# Reshaping a nanobody against a DUF1902 protein

The target was a DUF1902 domain-containing protein from Nitrobacteraceae: MSPLVIRVDYDEEAGVWVAQSDQIPLVTEADTFEILYRKMPDLIQDVLADNGDPRAGADVPFELITQSNAKPRFRVA

The starting nanobody, numbered sequentially along its chain, was: QVQLVESGGGLVQAGGSLRLSCAASESISSFKAIGWFRQAPGPEREFVATILIRSGSTYYRNSVKGRFTISRDNAKNTVYLQMNNMKPEDTAVYYCAANPRDSGVAPGKYDYWGQGTQVTVSS

Computed backbone of the complex, before any changes:
């Protein structure tokens, strides 16, 4: 059973982590990644229930995926 | 204590546009998320659009993507829903809702709700 993919990005201007899914209509933000992770199970269940998804109330595996770049401090031409 | 007041509803012909406003009695920066929901005659309220207050990130119900735009004006404590290319199926009572504790989109997590504004799209 494939986990739900939750894409997570840090918004540097706002100082928050933003989470979104293409599989369910989920969007949220949090001050820290830990807060985001901890609230995700209940939020997923709430979104599934609100949309009448048959997975509501069952165990729903998910993964949080974030990507970044290790950019050099100063780019030499 | 917190009051949300929707305005801008009314009658519009298919293909027309309306802009809804949601005015808050306190600073909208005290909320985590503000969203629009709608209820047609019959079943439950459905999600339309949300804006995450800190990042400004937006999310839309698929059927309104490209037609509706949610935005905010922090100075006026107001959130807007610009509705373009309206269709008869957009006919509903539109509700503004705010969540001070969480930025999720689920209706059960929104603590404050407006009274609603009727939007009717005629063909």
């Amino acid at each position: 059973m494939s986990p739900l993919v939750i894409r997570v990005d840090y918004d540097e201007e706002a100082g928050v982590w933003v989470a979104q899914s293409d599989q369910i209509p989920l969007v949220t933000e949090a001050d820290t990644f830990e807060i985001l992770y901890r609230k995700m199970p209940d939020l997923i269940q709430d979104v599934l229930a609100d949309n009448g998804d048959p997975r509501a109330g069952a165990d729903v595996p998910f993964e949080l995926i974030t990507q970044s770049n290790a950019k050099p401090r100063f780019r030499v031409a | 204590q917190v009051q949300l007041v929707e305005s801008g509803g009314g009658l519009v012909q298919a293909g027309g546009s309306l802009r809804l406003s949601c005015a808050a009695s306190e600073s909208i920066s005290s909320f985590k998320a503000i969203g629009w929901f709608r209820q047609a005659p019959g079943p439950e309220r459905e999600f339309v659009a949300t804006i995450l207050i800190r990042s400004g990130s937006t999310y839309y119900r698929n059927s309104v993507k490209g037609r509706f735009t949610i935005s905010r004006d922090n100075a006026k404590n107001t959130v807007y829903l610009q509705m373009n290319n309206m269709k008869p199926e957009d006919t509903a009572v539109y509700y503004c809702a705010a969540n001070p504790r969480d930025s999720g989109v689920a209706p059960g997590k929104y603590d404050y709700w407006g009274q609603g504004t009727q939007v009717t799209v005629s063909s």

The structures here were computed, so every effect on binding is a prediction rather than a measurement.

## CDR2 and the strand around target Glu29

The first design made two substitutions in the binder's CDR2 loop, Leu52→His and Arg54→Tyr, and the modelled interaction got much weaker. Leu52 had rested against target Val27, Thr28 and Glu29. Arg54 had lain on target Val16, hydrogen-bonded to the backbone of Ala14 and formed a salt bridge with Asp31, while its own backbone bonded to Glu29. The variant could not be placed reliably, but tyrosine cannot replace that positive charge, which may have been part of the cost.

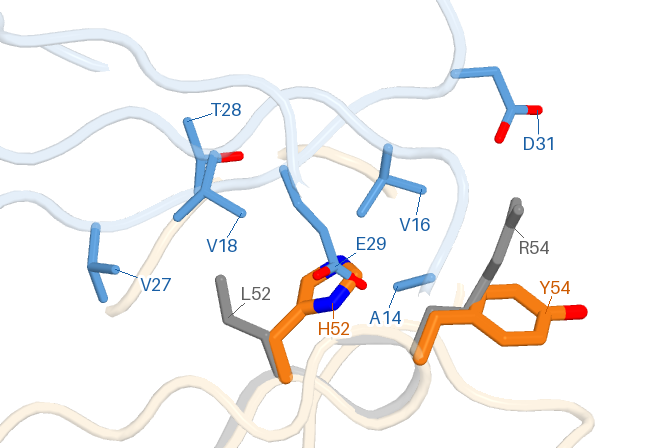
Arg54→Tyr and Leu52→His are overlaid on the earlier pose, with old side chains gray, new ones orange, and target residues including Val16, Glu29 and Asp31 blue. The close-ups each come from a single predicted structure, whose polar contacts are dashed; the description keeps to bonds found in a majority of the models.

Next came Ser55→Tyr and Ser57→Leu in CDR2, with Val105→Phe and Ala106→Asn in CDR3. The predicted interaction weakened. Ser55 had hydrogen-bonded to target Glu29 through both backbone and side chain, and Ser57 had grazed target Val18. Val105 and Ala106 had sat against target Val27 and Asp46, respectively. All four replacements were larger, so crowding was possible, though no dependable pose emerged to show it.

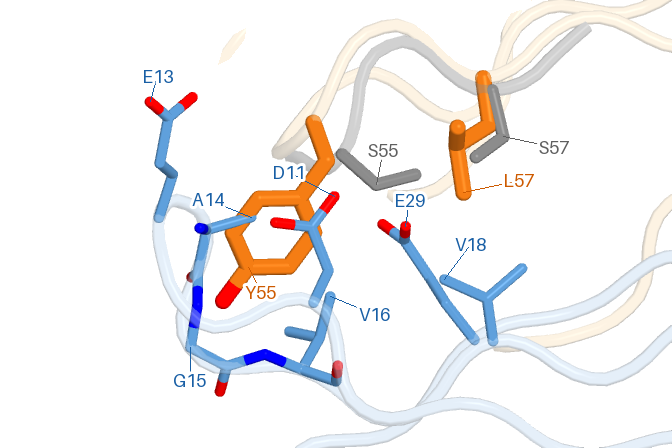
Ser55→Tyr and Ser57→Leu are laid onto the earlier pose beside target Asp11, Val16, Val18 and Glu29.

With Arg54→Gln and Ser57→Gln, the modelled interaction was again weaker than at the start. The binder's placement was uncertain. Glutamine is long and polar but neutral, so the missing charge opposite target Asp31 was a plausible cause.

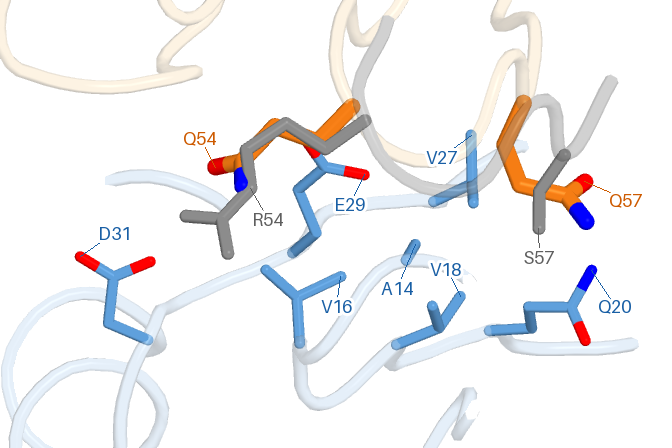
Arg54→Gln and Ser57→Gln appear with target Val16, Val18, Glu29 and Asp31.

## Both loops, from target Pro25 to Asp31

Ser55→Pro, Ser103→Asn, Val105→Ile and Ala106→Phe together left the predicted strength about the same. Pro55 gave up the hydrogen bonds to target Glu29 and instead nestled among target Asp11, Val16, Val18 and Glu29. Binder Arg54 traded two hydrogen bonds for a salt bridge to that same glutamate. In CDR3, Asn103 lost serine's bonds to target Thr28 and Glu29, while Ile105 and Phe106 both reached target Pro25. New packing may have offset the lost bonds, and the starting sequence remained the working design.

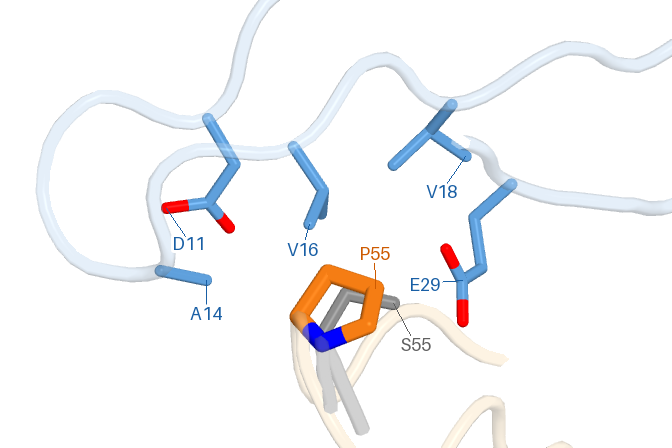
Ser55→Pro is shown among target Asp11, Val16, Val18 and Glu29.

Ile53→Val, Tyr59→Phe, Val105→Leu and Ala106→Gln made the modelled interaction stronger. Without its hydroxyl, binder residue 59 lost a hydrogen bond to the backbone of target Ser21 and lay against Gln20 and Val27. Leu105 kept the contact with target Val27, reached Pro25 and formed a backbone-to-backbone hydrogen bond there. Gln106 leaned on target Pro25 and Val47, whereas alanine had met Asp46. Val53, like isoleucine, only brushed target Glu29.

Fuller coverage of the target's nonpolar surface by CDR3 may explain the gain, although no substitution was tested alone. All four were carried into the working design.

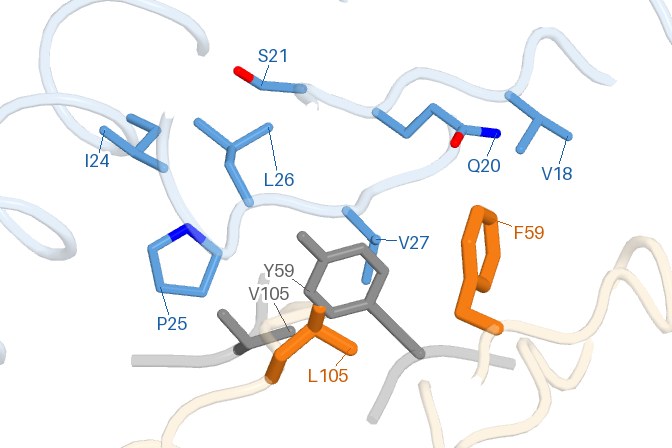
Tyr59→Phe and Val105→Leu are drawn with target Gln20, Ser21, Pro25 and Val27.

On that background, Arg54→Glu and Ser55→Glu greatly weakened the predicted interaction. No reliable pose was found. Two residues that had engaged target Glu29 and Asp31 were now acidic themselves, making charge repulsion a natural inference.

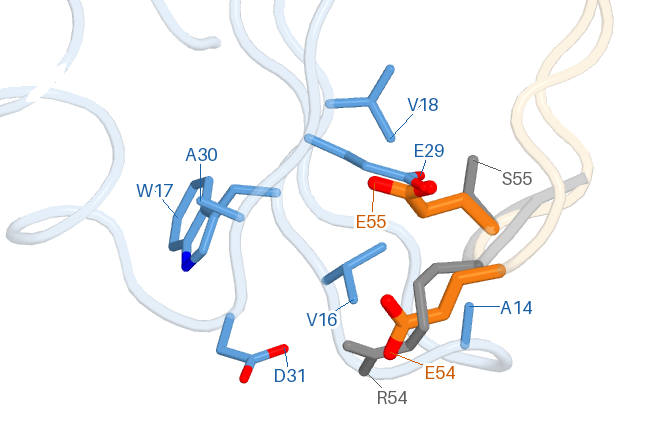
Ser55→Glu and Arg54→Glu are superimposed on the earlier pose near target Val16, Glu29 and Asp31.

The next design combined Arg54→Pro, Phe59→Tyr, Leu105→Asn and Gln106→Tyr, and its modelled interaction was far weaker. Proline has neither the charge nor the backbone NH that arginine could offer the target's acids. Asparagine also put a polar group where leucine had covered target Pro25 and Val27. With no trustworthy pose, the damage could not be assigned to either loop.

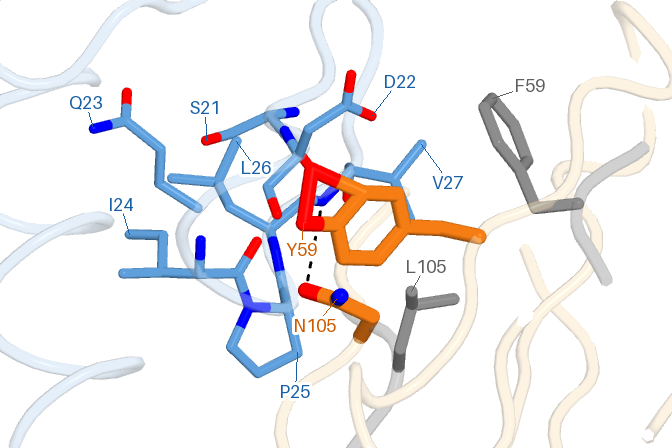
Phe59→Tyr and Leu105→Asn are seen along the target stretch from Ser21 to Val27.

Leu52→Val, Val53→Ile, Arg54→Thr and Leu105→Gln also brought a large drop in predicted strength. They shortened the side chain that had met target Thr28 and Glu29, removed the charged partner of target Asp31, and made the residue facing target Pro25 polar. Any of these could have mattered, and the model gave no firm placement.

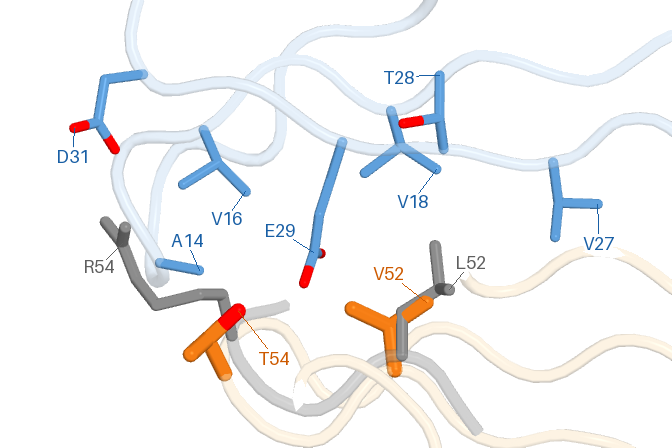
Arg54→Thr and Leu52→Val are overlaid on the earlier pose with target Val16, Thr28, Glu29 and Asp31.

## CDR3 and the target helix

Two conservative substitutions, Asp102→Glu and Leu105→Val, made the modelled interaction weaker. Asp102 had formed a hydrogen bond with target Thr28 and a salt bridge with Lys39, but the longer glutamate scarcely reached that lysine. Val105 only skimmed target Pro25, losing leucine's packing and backbone bond. Both substitutions preserved chemical character, which suggests that side-chain length mattered at one or both sites.

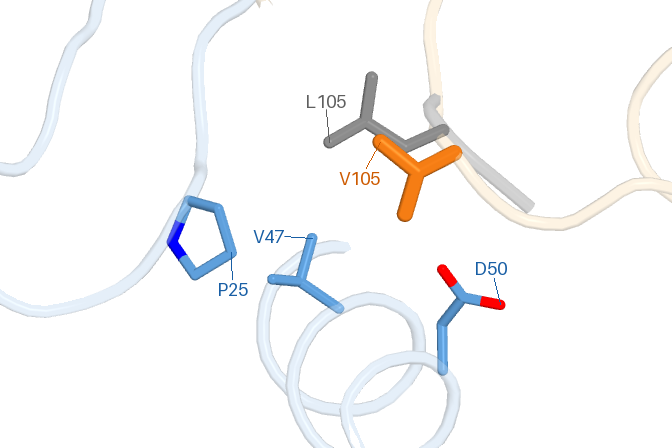
Leu105→Val is shown with target Pro25, Val47 and Asp50, with the old binder laid onto the new pose.

After Gly104→Ala and Lys109→Leu, the predicted interaction grew stronger. Lys109 had formed salt bridges with Asp46 and Asp50 on the target helix. Leucine gave those up and lay against both residues and Val47, while binder Gln106 gained hydrogen bonds to target Asp50 and the backbone of Val47. Ala104 made only slight contact with target Val27.

Exposed salt bridges often contribute little because water competes for the charges, and alanine may have steadied the loop by replacing a flexible glycine. Both substitutions joined the working design, with the credit unresolved.

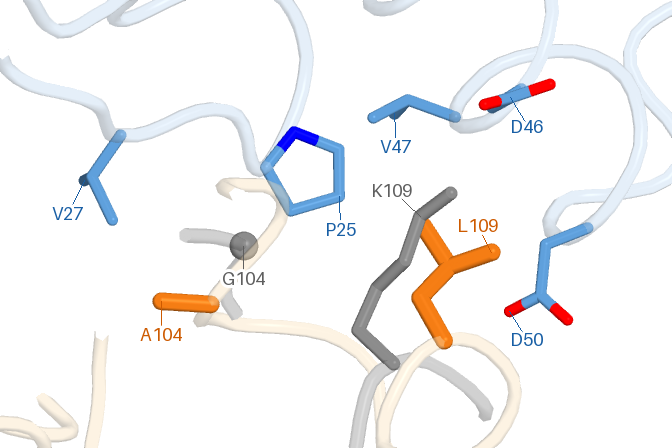
Lys109→Leu and Gly104→Ala appear with target Val27, Asp46, Val47 and Asp50.

## Across the three binding loops

Lys32→Arg in CDR1, together with Ser57→Gly, Phe59→Leu and Gly108→Leu, left the modelled interaction much weaker. The binder shifted on the target. Arg32 gained a salt bridge to target Asp31, Leu59 met Pro25 and Leu26 in place of Gln20 and Val27, and Gly57 and Leu108 contributed little contact. Meanwhile, binder Val53 lost its backbone bond to target Glu29, Arg54 lost its packing there, and Asp102 lost its bond to target Thr28. The new salt bridge apparently could not pay for that disruption.

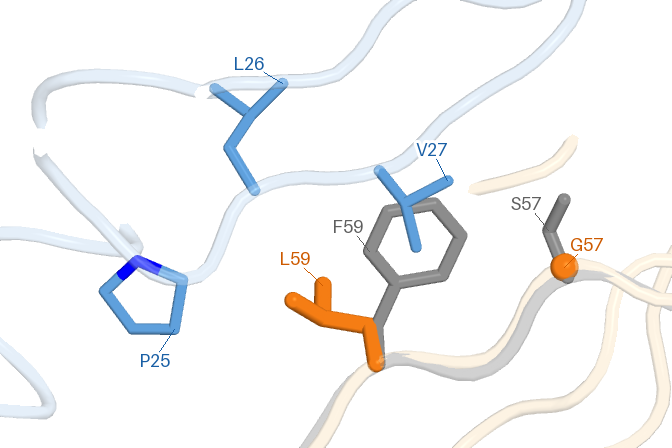
Phe59→Leu and Ser57→Gly are drawn near target Pro25, Leu26 and Val27, with the old binder fitted onto the new pose.

Arg54→Ser, Leu105→Ile, Gln106→His and Leu109→Val sharply weakened the predicted interaction. The pose was too uncertain to interpret, but two regions were altered at once. Serine could not supply the salt bridge to target Asp31, and the substitutions at 106 and 109 replaced residues that had held the target helix around Val47 and Asp50.

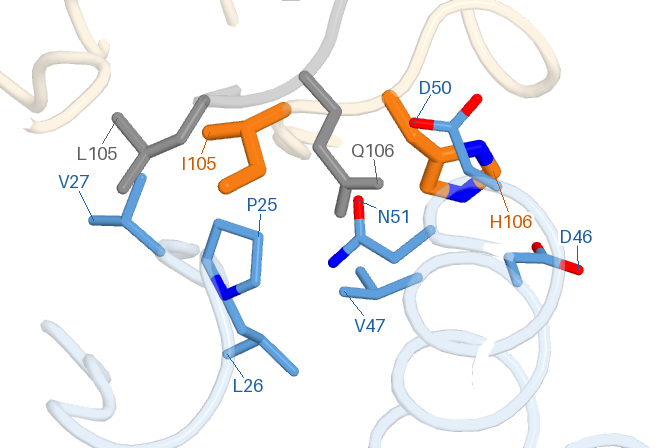
Gln106→His and Leu105→Ile are shown with target Pro25, Val27, Val47 and Asp50.

Arg54→Pro and Phe59→Tyr then returned as a pair, and the modelled interaction became far weaker. Again the binder found no convincing placement. Tyr59 had been compatible with the starting pose, so the likelier cause was proline, which would disrupt the links to target Glu29 and Asp31.

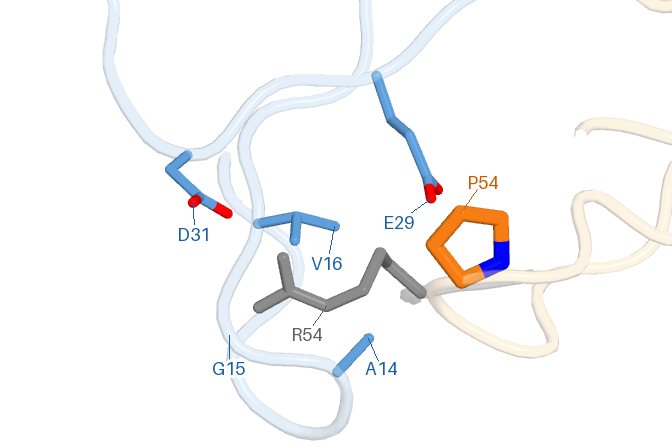
Arg54→Pro is seen beside target Ala14, Val16, Glu29 and Asp31.

For Ser103→Met and Leu105→Ile, the result was a much weaker predicted interaction. Met103 touched the target only lightly, as serine had in the working design. Ile105 still covered target Pro25 and Val27 and even made a backbone bond to Pro25. Binder Val53 and Gln106 lost hydrogen bonds to target Glu29 and Val47, respectively, while Gly108 gained one to target Asp50. These modest changes did not explain so large a loss.

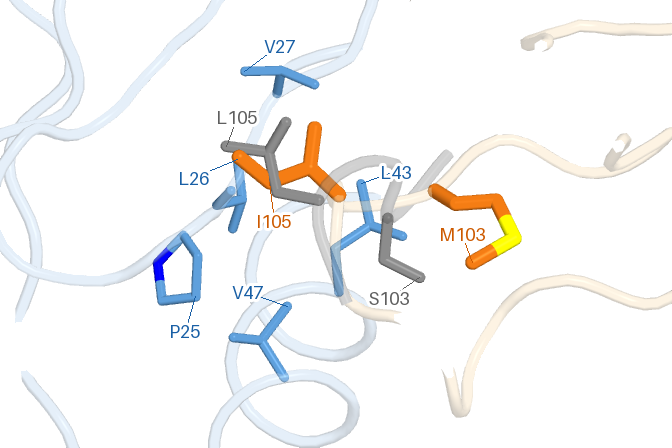
Leu105→Ile and Ser103→Met appear among target Pro25, Leu26, Val27, Leu43 and Val47.

Lys32→His with Ser55→Tyr weakened the modelled interaction greatly, leaving no dependable pose. Lys32 had only grazed target Glu29, whereas Ser55 had hydrogen-bonded to it. Tyrosine at 55 had now appeared in two weaker designs and proline in an unchanged one, which suggests that compactness mattered more here than the serine hydroxyl itself.

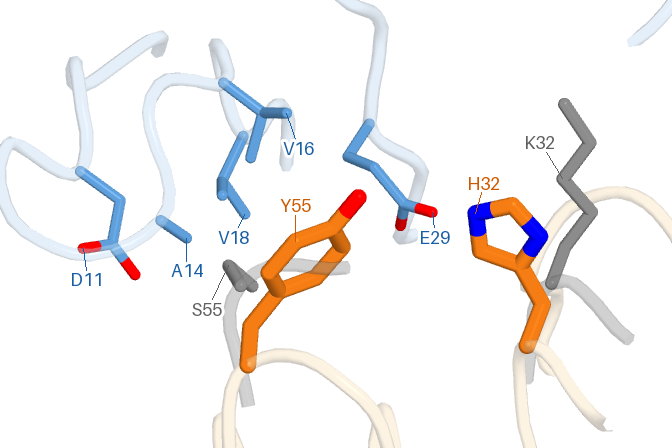
Ser55→Tyr and Lys32→His are drawn with target Asp11, Val16, Val18 and Glu29.

## The edges of the interface

Ser57→Arg and Asp102→Gly strengthened the predicted interaction. Serine had hardly reached target Val18, but arginine lay across it and formed salt bridges with target Asp9 and Asp11. Its long nonpolar stem and charged tip suited that mixed surface.

Gly102 surrendered aspartate's bonds to target Thr28 and Lys39, while neighbouring Ser103 gained a hydrogen bond to the backbone of target Pro25 and contact with Leu26. Binder Val53 and Gln106 lost their bonds to target Glu29 and Val47. Both substitutions made the binder more positive opposite an acid-rich site, so either could have helped, and both entered the working design.

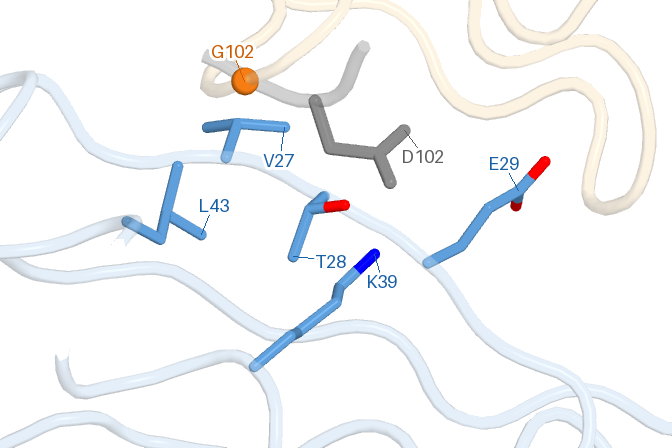
Asp102→Gly is shown with target Val27, Thr28, Lys39 and Leu43.

Ile34→Val in CDR1 and Pro100→Ser in CDR3 made no appreciable difference to the modelled interaction. Neither position touched the target consistently, before or after. Elsewhere, binder Val53 and Leu105 regained backbone hydrogen bonds while Ser103 lost its hold on target Pro25 and Leu26. The exchange seemed roughly even, and the substitutions were not kept.

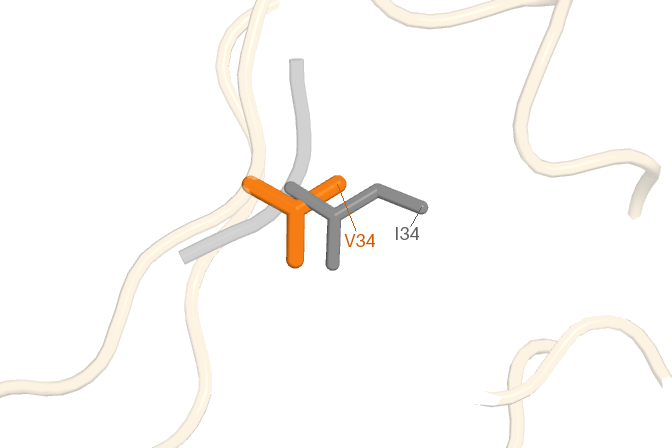
Ile34→Val is shown with no target residue near enough to draw.

With Ile34→Val and Leu109→Lys, the predicted strength stayed essentially level. Val34 again made no lasting contact. Leu109 by now only brushed target Asp46, and lysine restored a salt bridge there without evident benefit. This hinted that the earlier gain from Gly104→Ala and Lys109→Leu need not have come from leucine, although the background had since changed. The working design stayed as it was.

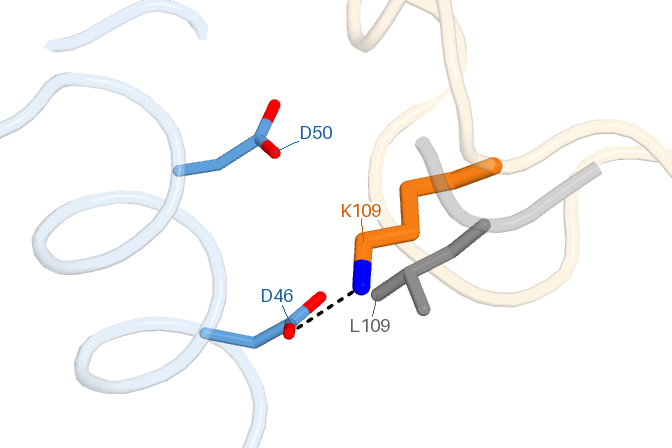
Leu109→Lys appears beside target Asp46 and Asp50.

## The whole interface

The best design carried Ile53→Val, Ser57→Arg, Tyr59→Phe, Asp102→Gly, Gly104→Ala, Val105→Leu, Ala106→Gln and Lys109→Leu. Its modelled interaction was much stronger than that of the starting nanobody, and its interface was predicted with confidence.

Its sequence was: QVQLVESGGGLVQAGGSLRLSCAASESISSFKAIGWFRQAPGPEREFVATILVRSGRTFYRNSVKGRFTISRDNAKNTVYLQMNNMKPEDTAVYYCAANPRGSALQPGLYDYWGQGTQVTVSS

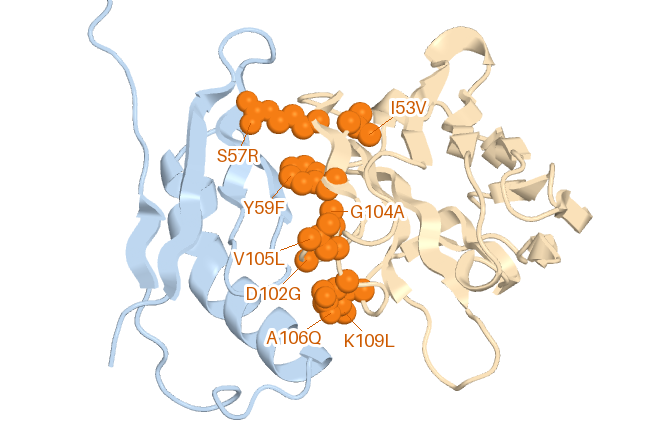
The final complex has the target in pale blue and the binder in pale orange, with side chains that differ from the start as orange spheres.

So what did this target want from a binder? In CDR2, the predictions favored long, positive side chains facing its acids: Arg54 opposite target Asp31, and Arg57 opposite target Asp9 and Asp11, each also lying on a target valine. Between them, compact Ser55 hydrogen-bonded to target Glu29, while hydrophobic Leu52 and Phe59 covered target Val27.

In CDR3, they favored small residues at 102 to 104, with Ser103 and Ala104 bonding to the target backbone around Pro25 and Val27. Leucine at 105 covered the same nonpolar patch, and glutamine at 106 rested on target Val47 and Asp50 while hydrogen-bonding to Asn51. Position 109 appeared to accept either leucine or lysine.

The predictions went against every design that replaced Arg54, put tyrosine or glutamate at 55, or exchanged Leu105 once it was in place. Because substitutions always came in groups, these preferences remain inferences, but together they favored positive charge toward the target's acidic strand region and close nonpolar packing over its Pro25 and Val27.